Minibinder mutants against a SET domain-containing protein

The target is a SET domain-containing protein from Adineta steineri, possibly just one domain of it.

Target sequence: MHHRILMLIHYTCFFLLSCTDCKDNNNISSNVKFGYKSVYIRDAQGLGVFARRFIESRSYFGPYGGDKRNTHLIEEASDYSWQVPDKSGNIMYYIDGGEPNKSNWLRFVNCPNTVSQENLISFVYHGDIFYLAIRNITVGEELLVYYGHNYAKKLGVDTTQFR

Starting minibinder: MTKEELKIYKKYLKEAIKLVKELIKKGEKDVMLIPGYQMNGGKPEFYVYMVSKEKLLRASGDTLIEALENMIEKLKEELKK

This is the structural model for those sequences.
Amino acid sequence: MHHRILMLIHYTCFFLLSCTDCKDNNNISSNVKFGYKSVYIRDAQGLGVFARRFIESRSYFGPYGGDKRNTHLIEEASDYSWQVPDKSGNIMYYIDGGEPNKSNWLRFVNCPNTVSQENLISFVYHGDIFYLAIRNITVGEELLVYYGHNYAKKLGVDTTQFR
Amino acid sequence: MTKEELKIYKKYLKEAIKLVKELIKKGEKDVMLIPGYQMNGGKPEFYVYMVSKEKLLRASGDTLIEALENMIEKLKEELKK
């Protein structure tokens, strides 16, 4: 069994420190990528994204679709915006998925109310936002990504569990 | 970050990696140490995650340095288990 320690050159980028399936730091492609065909959207009590097939832990989705917008326009950013840092850790821009024709299905992924519901986290890779499965997701389970403390509070989520 | 802050960040990143290596020696598998981010909620907030087959650790802060420092503390606590 091989355990490889992999490091990213950029301090705000994805790190892969040990992976039996991986050959390279900075290379997310060693993880399983799933696309739109792996999920379905259902409108029951609002739109949500659900697993169409088994999704193994450590799989990823992305990039999050949207406009890359300058940070000085933050007050104009929609509720579908992710903040993206530069390699120095300053917020470089946000990816605004507010316009449906410039976004993708990831904009419909909801936020969990509890850590037990959470099955995705967000991360930056090469300037884009991706979602990573942090556990196995079975057919019919809703995909739920934590939005971060500030926005989750606006939704009424008790954020203390996510600290 | 200033050049001084970047030096601090690199030092903390090396420490976090050292601690993750110790977890790997204790049997932790398929470990990722990754930065996370928030949807727009006004003031920027920074996250660091340690993800393995069995565990998720998370930390946050007003800067990447603070988030990484808080992750270092959580990694130390995890090693005590």

All structures and binding effects here are computed estimates that only experiments could confirm.

1. M32->D changes a binder strand residue that rests against target L16, R58 and L132. In simulations of the complex, this mutant is predicted to bind less favorably than the starting design. The aspartate only grazes target Y11 and R58. A short, charged side chain probably cannot cover the two leucines, even with an arginine nearby.

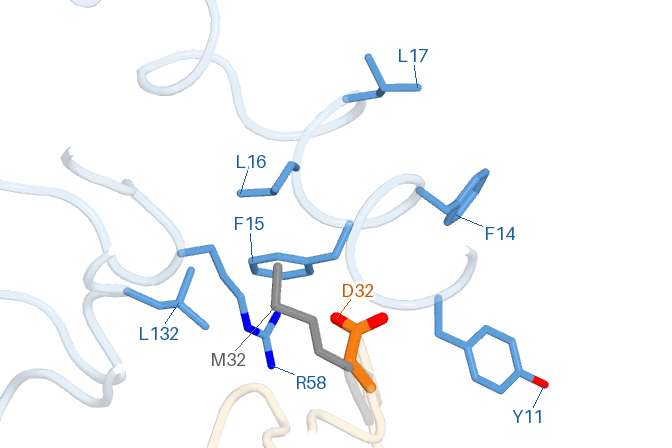
M32->D near target L16, R58 and L132, with the old side chain gray, the new one orange and target residues blue. Throughout, dashed lines are the polar contacts of just the one model drawn; some don't hold up in repeat predictions, and the text doesn't count them.

2. Y49->L replaces a tyrosine on the binder's second strand that lies against target I121. The swap is predicted to weaken the interaction. Leucine still reaches I121, while the binder's first helix loses contacts with target M7 and Y11. The local contacts do not explain the drop.

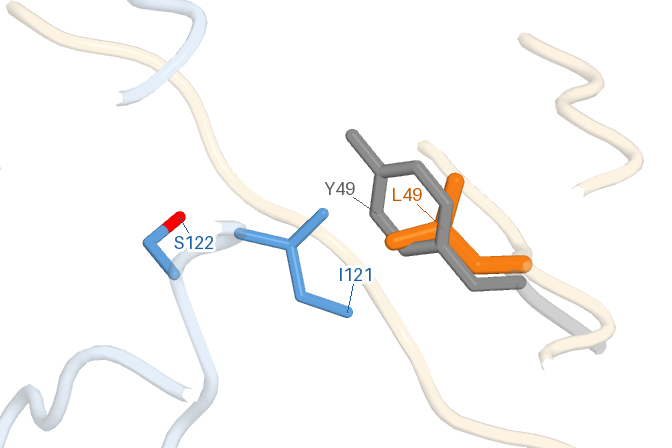
Y49->L beside target I121 and S122.

3. N40->F alters a binder loop residue that touches target S81 and shares a backbone hydrogen bond with it. The short version: worse binding is predicted. Phenylalanine contacts target S81 and Q83, but the hydrogen bond is gone. A bulky ring may suit this polar spot poorly and pull the backbones out of alignment.

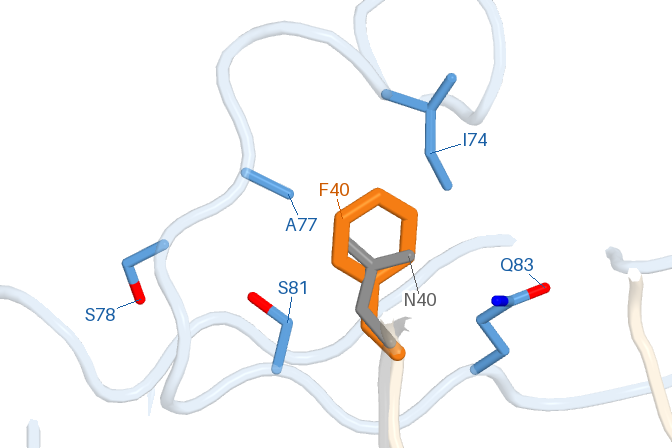
N40->F with target I74, S81 and Q83.

4. Y49->Q returns to the binder tyrosine next to target I121. Carrying it, the binder is expected to bind about like the starting design, which remains the best design so far. Glutamine keeps the I121 contact, so a ring appears unnecessary. Both tyrosine and glutamine have a polar tip that leucine lacks, which may matter, though no hydrogen bond to the target confirms this.

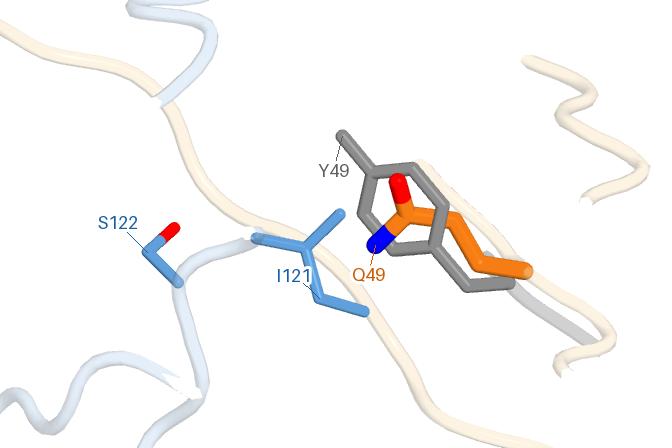
Y49->Q beside target I121 and S122.

5. P35->L replaces a proline in the binder's first strand that nestles against target T12, C13, F14 and F15. In the modelled complex, this mutant binds far less favorably than the best design so far. The binder docks differently, and the leucine meets target M7 instead. Proline's compact, rigid ring probably helps set how the strand lies against this target loop.

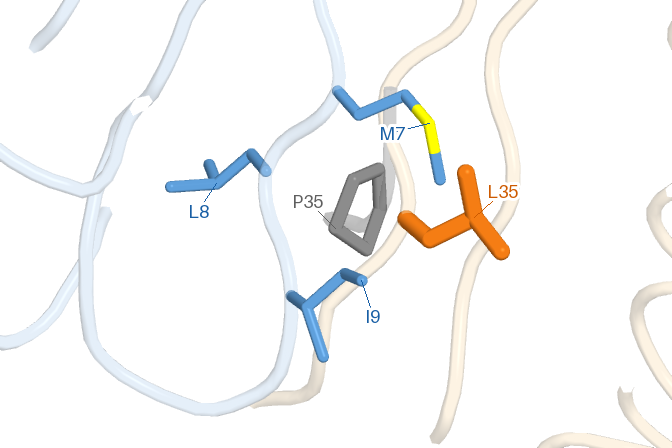
P35->L with target M7, L8 and I9, the old binder laid onto the new pose.

6. I17->V shortens a residue in the binder's first helix that touches target M7 and L17. The swap is predicted to leave the interaction about the same. Valine has no lasting contact with the target, and binder L6 and Y9 also let go of target Y11. These helix contacts seem to contribute little.

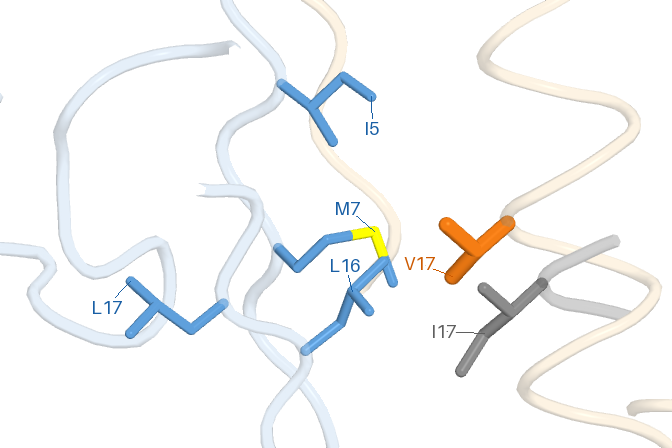
I17->V near target M7 and L17.

7. V20->I + P35->L + G41->S changes three binder positions. V20 touches target L17, P35 lies along target T12 to F15, and G41 brushes target Q83, N150, Y151 and K154. The prediction in short: likely worse binding. The pose shifts, with binder I20 on target C19, binder L35 touching target F15 and bonding to its backbone, and binder S41 just reaching target N150. Losing the proline is a plausible cause given mutant 5, but the other swaps may contribute.

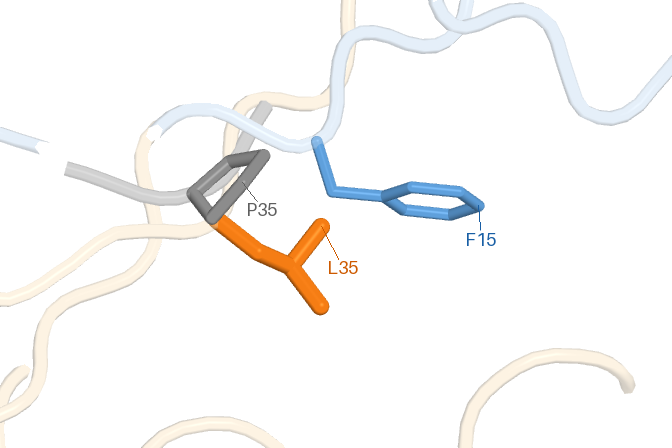
P35->L beside target F15, the old binder laid onto the new pose.

8. In Y9->I + V31->S + I34->L, binder Y9 starts out touching target Y11 and hydrogen bonding to its backbone. Binder V31 makes backbone bonds with target L17 and S18, and binder I34 contacts target F14, F15 and F123. With all three swaps, the binder is expected to bind like the best design so far. Binder I9 makes no stable contact, S31 only skims target R58, and L34 keeps just target F123. The contacts these three lose all involve the target's N-terminal stretch, suggesting that much of it is an optional partner.

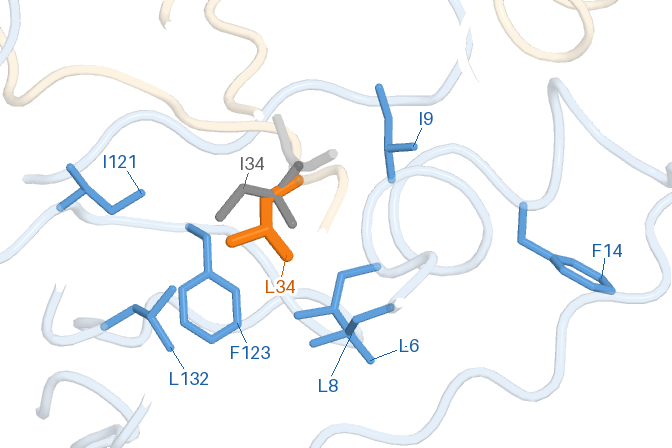
I34->L with target F14, F123 and L132.

9. Y37->L changes a binder loop tyrosine that lies against target P85 and V124, hydrogen bonds to the backbone of target T12, and bonds through its own backbone to target S122. In simulations, this mutant is predicted to bind more favorably, and it becomes the best design so far. Leucine settles among target W82, P85, S122, F123 and I129. A smaller, branched side chain probably fits this largely hydrophobic pocket well enough to outweigh the lost hydrogen bonds. The swap is carried forward.

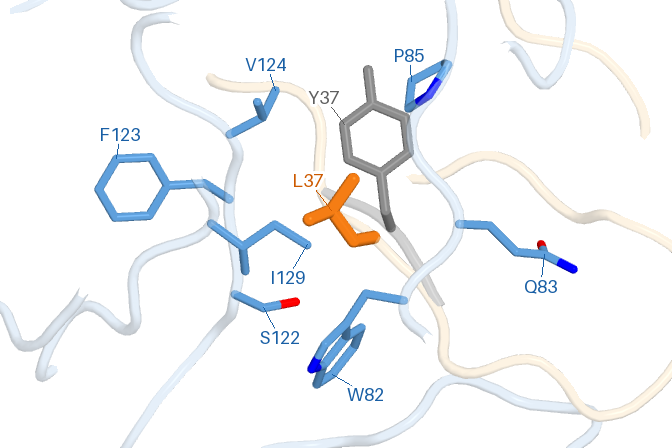
Y37->L among target W82, P85, F123 and I129.

10. M32->Q + P35->H + L37->F is made on that design. There, binder M32 touches target F15, L17, R58 and L132, binder P35 touches target C13 and F14, and binder L37 occupies the W82 pocket. The combination is predicted to weaken the interaction greatly. The pose moves: binder Q32 hydrogen bonds to target N31 and R58, H35 makes a backbone bond with target F15, and F37 retains only target P85. The new polar bonds probably cannot repay the lost hydrophobic packing, although no single swap can be blamed.

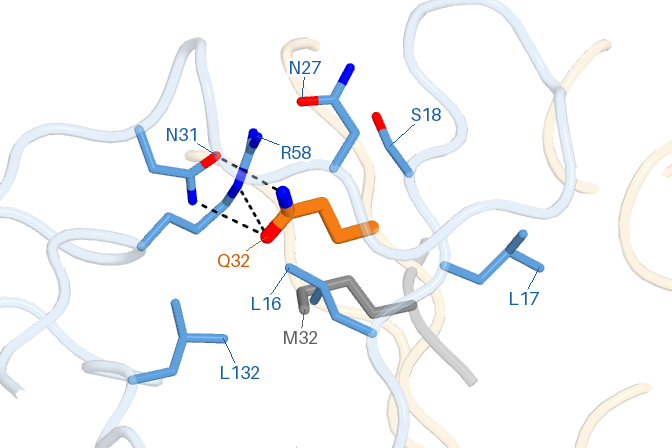
M32->Q near target N31, R58 and L132.

11. Y47->F removes the hydroxyl from a binder strand tyrosine that rests on target G148 and H149 and hydrogen bonds to the H149 backbone. The short version: likely no change in predicted binding. The ring keeps both contacts without the bond, so packing appears to be its main contribution. The best design so far keeps its tyrosine.

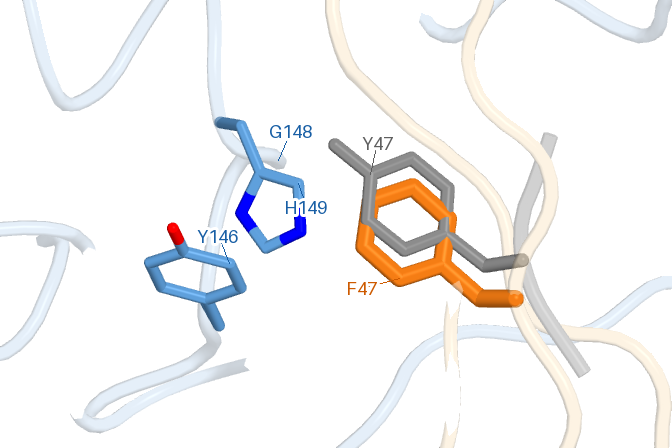
Y47->F against target G148 and H149.

12. M1->D + L6->H + L13->I changes the binder's N-terminus and first helix. In the best design so far, M1 touches target S88, L6 has no regular partner, and L13 touches target M7 and F14. Carrying these swaps, the binder is predicted to bind better, and all three are kept. Binder D1 and I13 make no persistent contact, and H6 only brushes target I9 and K87. The contacts do not account for the gain, and no swap is tested alone.

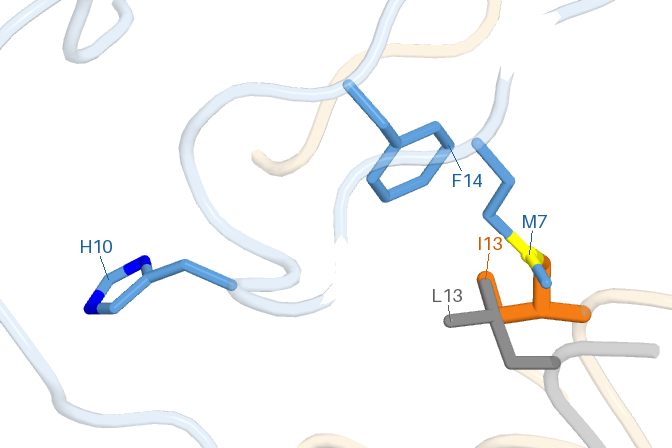
L13->I near target M7, H10 and F14.

13. F46->H changes a ring on the binder's second strand that lies against target P85 and G89. In the computed complex, this mutant binds about as favorably as the best design so far and is not adopted. Histidine keeps both contacts, suggesting that a flat ring serves here even when it is more polar.

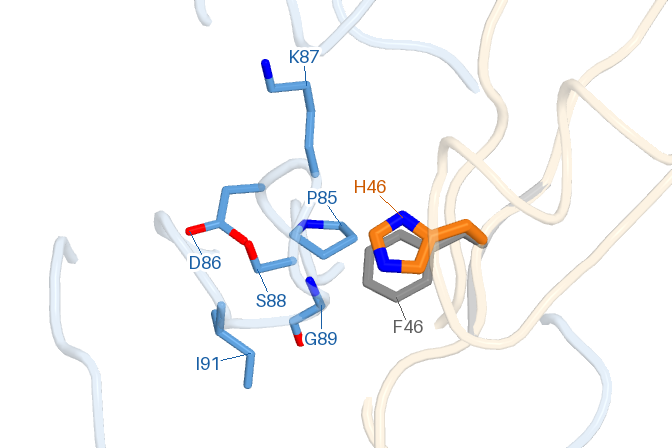
F46->H beside target P85 and G89.

14. P35->A + E45->Y + F46->M replaces binder residues that touch target F14, target H149, and target P85 and G89, respectively. Together the swaps are predicted to weaken the interaction. The pose shifts and binder A35 meets target F15. Binder Y45 and M46 keep their partners, but binder Y47 and S60 lose contacts with target H149. Every mutant lacking P35 has changed pose, which points to the proline without isolating it here.

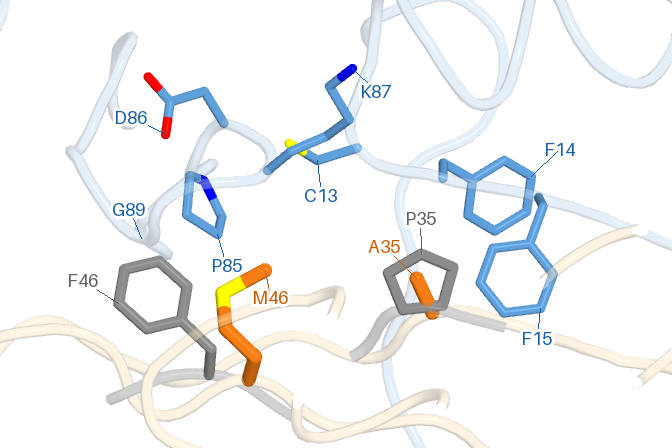
P35->A and F46->M with target F14, F15, P85 and G89.

15. In Y49->W + L56->H + K74->T, binder Y49 starts against target I121, binder L56 against target I134, and binder K74 hydrogen bonded to the backbone of target R163. The short version: worse binding is expected. Binder W49 spreads over target E118, I121 and I134, and H56 adds a hydrogen bond to the I134 backbone. However, T74 loses hold of the target, and the bond from binder S60 to target H149 disappears. These losses may outweigh the added contacts, or tryptophan may crowd the site.

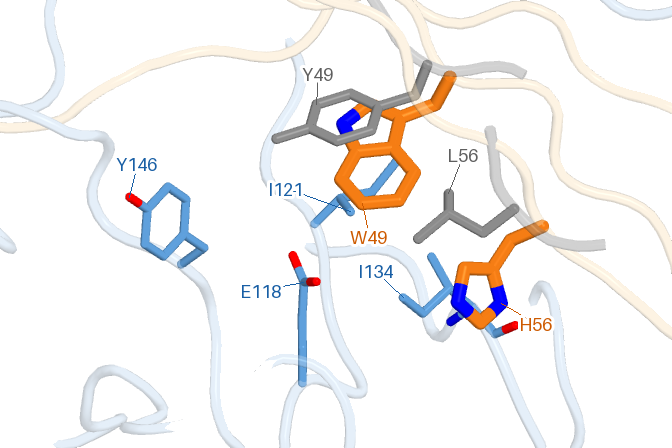
Y49->W and L56->H with target E118, I121 and I134.

16. Y49->F + S52->N + S60->G alters the binder tyrosine on target I121, a loop serine that grazes target R58, and a strand serine that touches and hydrogen bonds to target H149. With these swaps, the binder is expected to bind worse than the best design so far. Binder F49 still meets target I121, and N52 makes only glancing contacts. Binder G60 loses target H149, binder Y47 slips off target G148 and H149, and binder K74 loses its bond to target R163. A looser grip around H149 is a plausible cause, though the swaps cannot be separated.

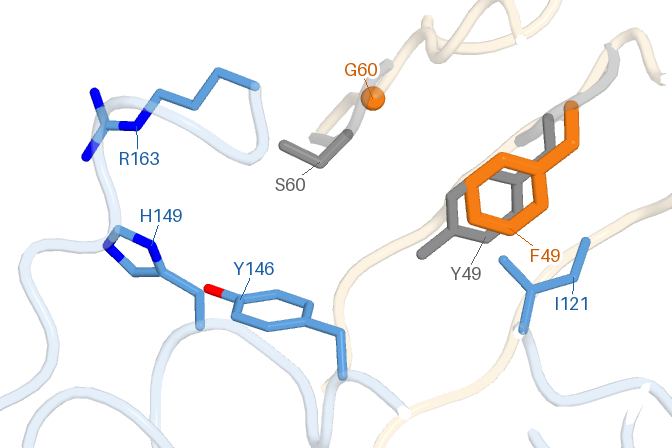
Y49->F and S60->G with target I121 and H149.

The best design overall is mutant 12, carrying M1->D + L6->H + L13->I + Y37->L. It is predicted to bind far better than the starting design, with a confidently modelled interface.

Final sequence: DTKEEHKIYKKYIKEAIKLVKELIKKGEKDVMLIPGLQMNGGKPEFYVYMVSKEKLLRASGDTLIEALENMIEKLKEELKK

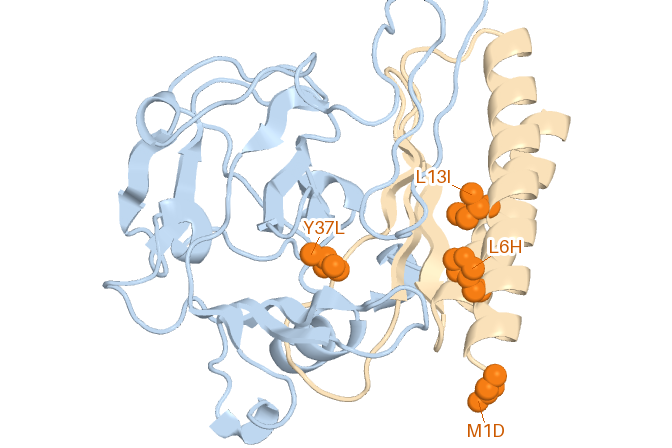
The whole final complex, with the target pale blue, the binder pale orange and side chains that differ from the start as orange spheres.

The predictions favor an interface built on the binder's strands and the loop from 37 to 45. At 37 they prefer leucine to tyrosine for the pocket formed by target W82, F123, V124 and I129. Binder Q38, M39 and N40 pair their backbones with target Q83, Y147 and S81, and M39 sits among the target's aromatic residues. Proline is favored at 35, a long nonpolar side chain at 32, and a small polar one at 40.

Further along, the models accept phenylalanine or histidine at binder 46, tyrosine or phenylalanine at 47, and tyrosine or glutamine at 49. Binder V51 and L56 cover target I134, and binder R58 forms a salt bridge with target E118. The hydrogen bonds from binder S60 and K74 look worth keeping, though these residues are only changed in combinations. Several first-helix contacts appear expendable. The predictions argue against replacing P35, and against aspartate at 32, phenylalanine at 40 and leucine at 49.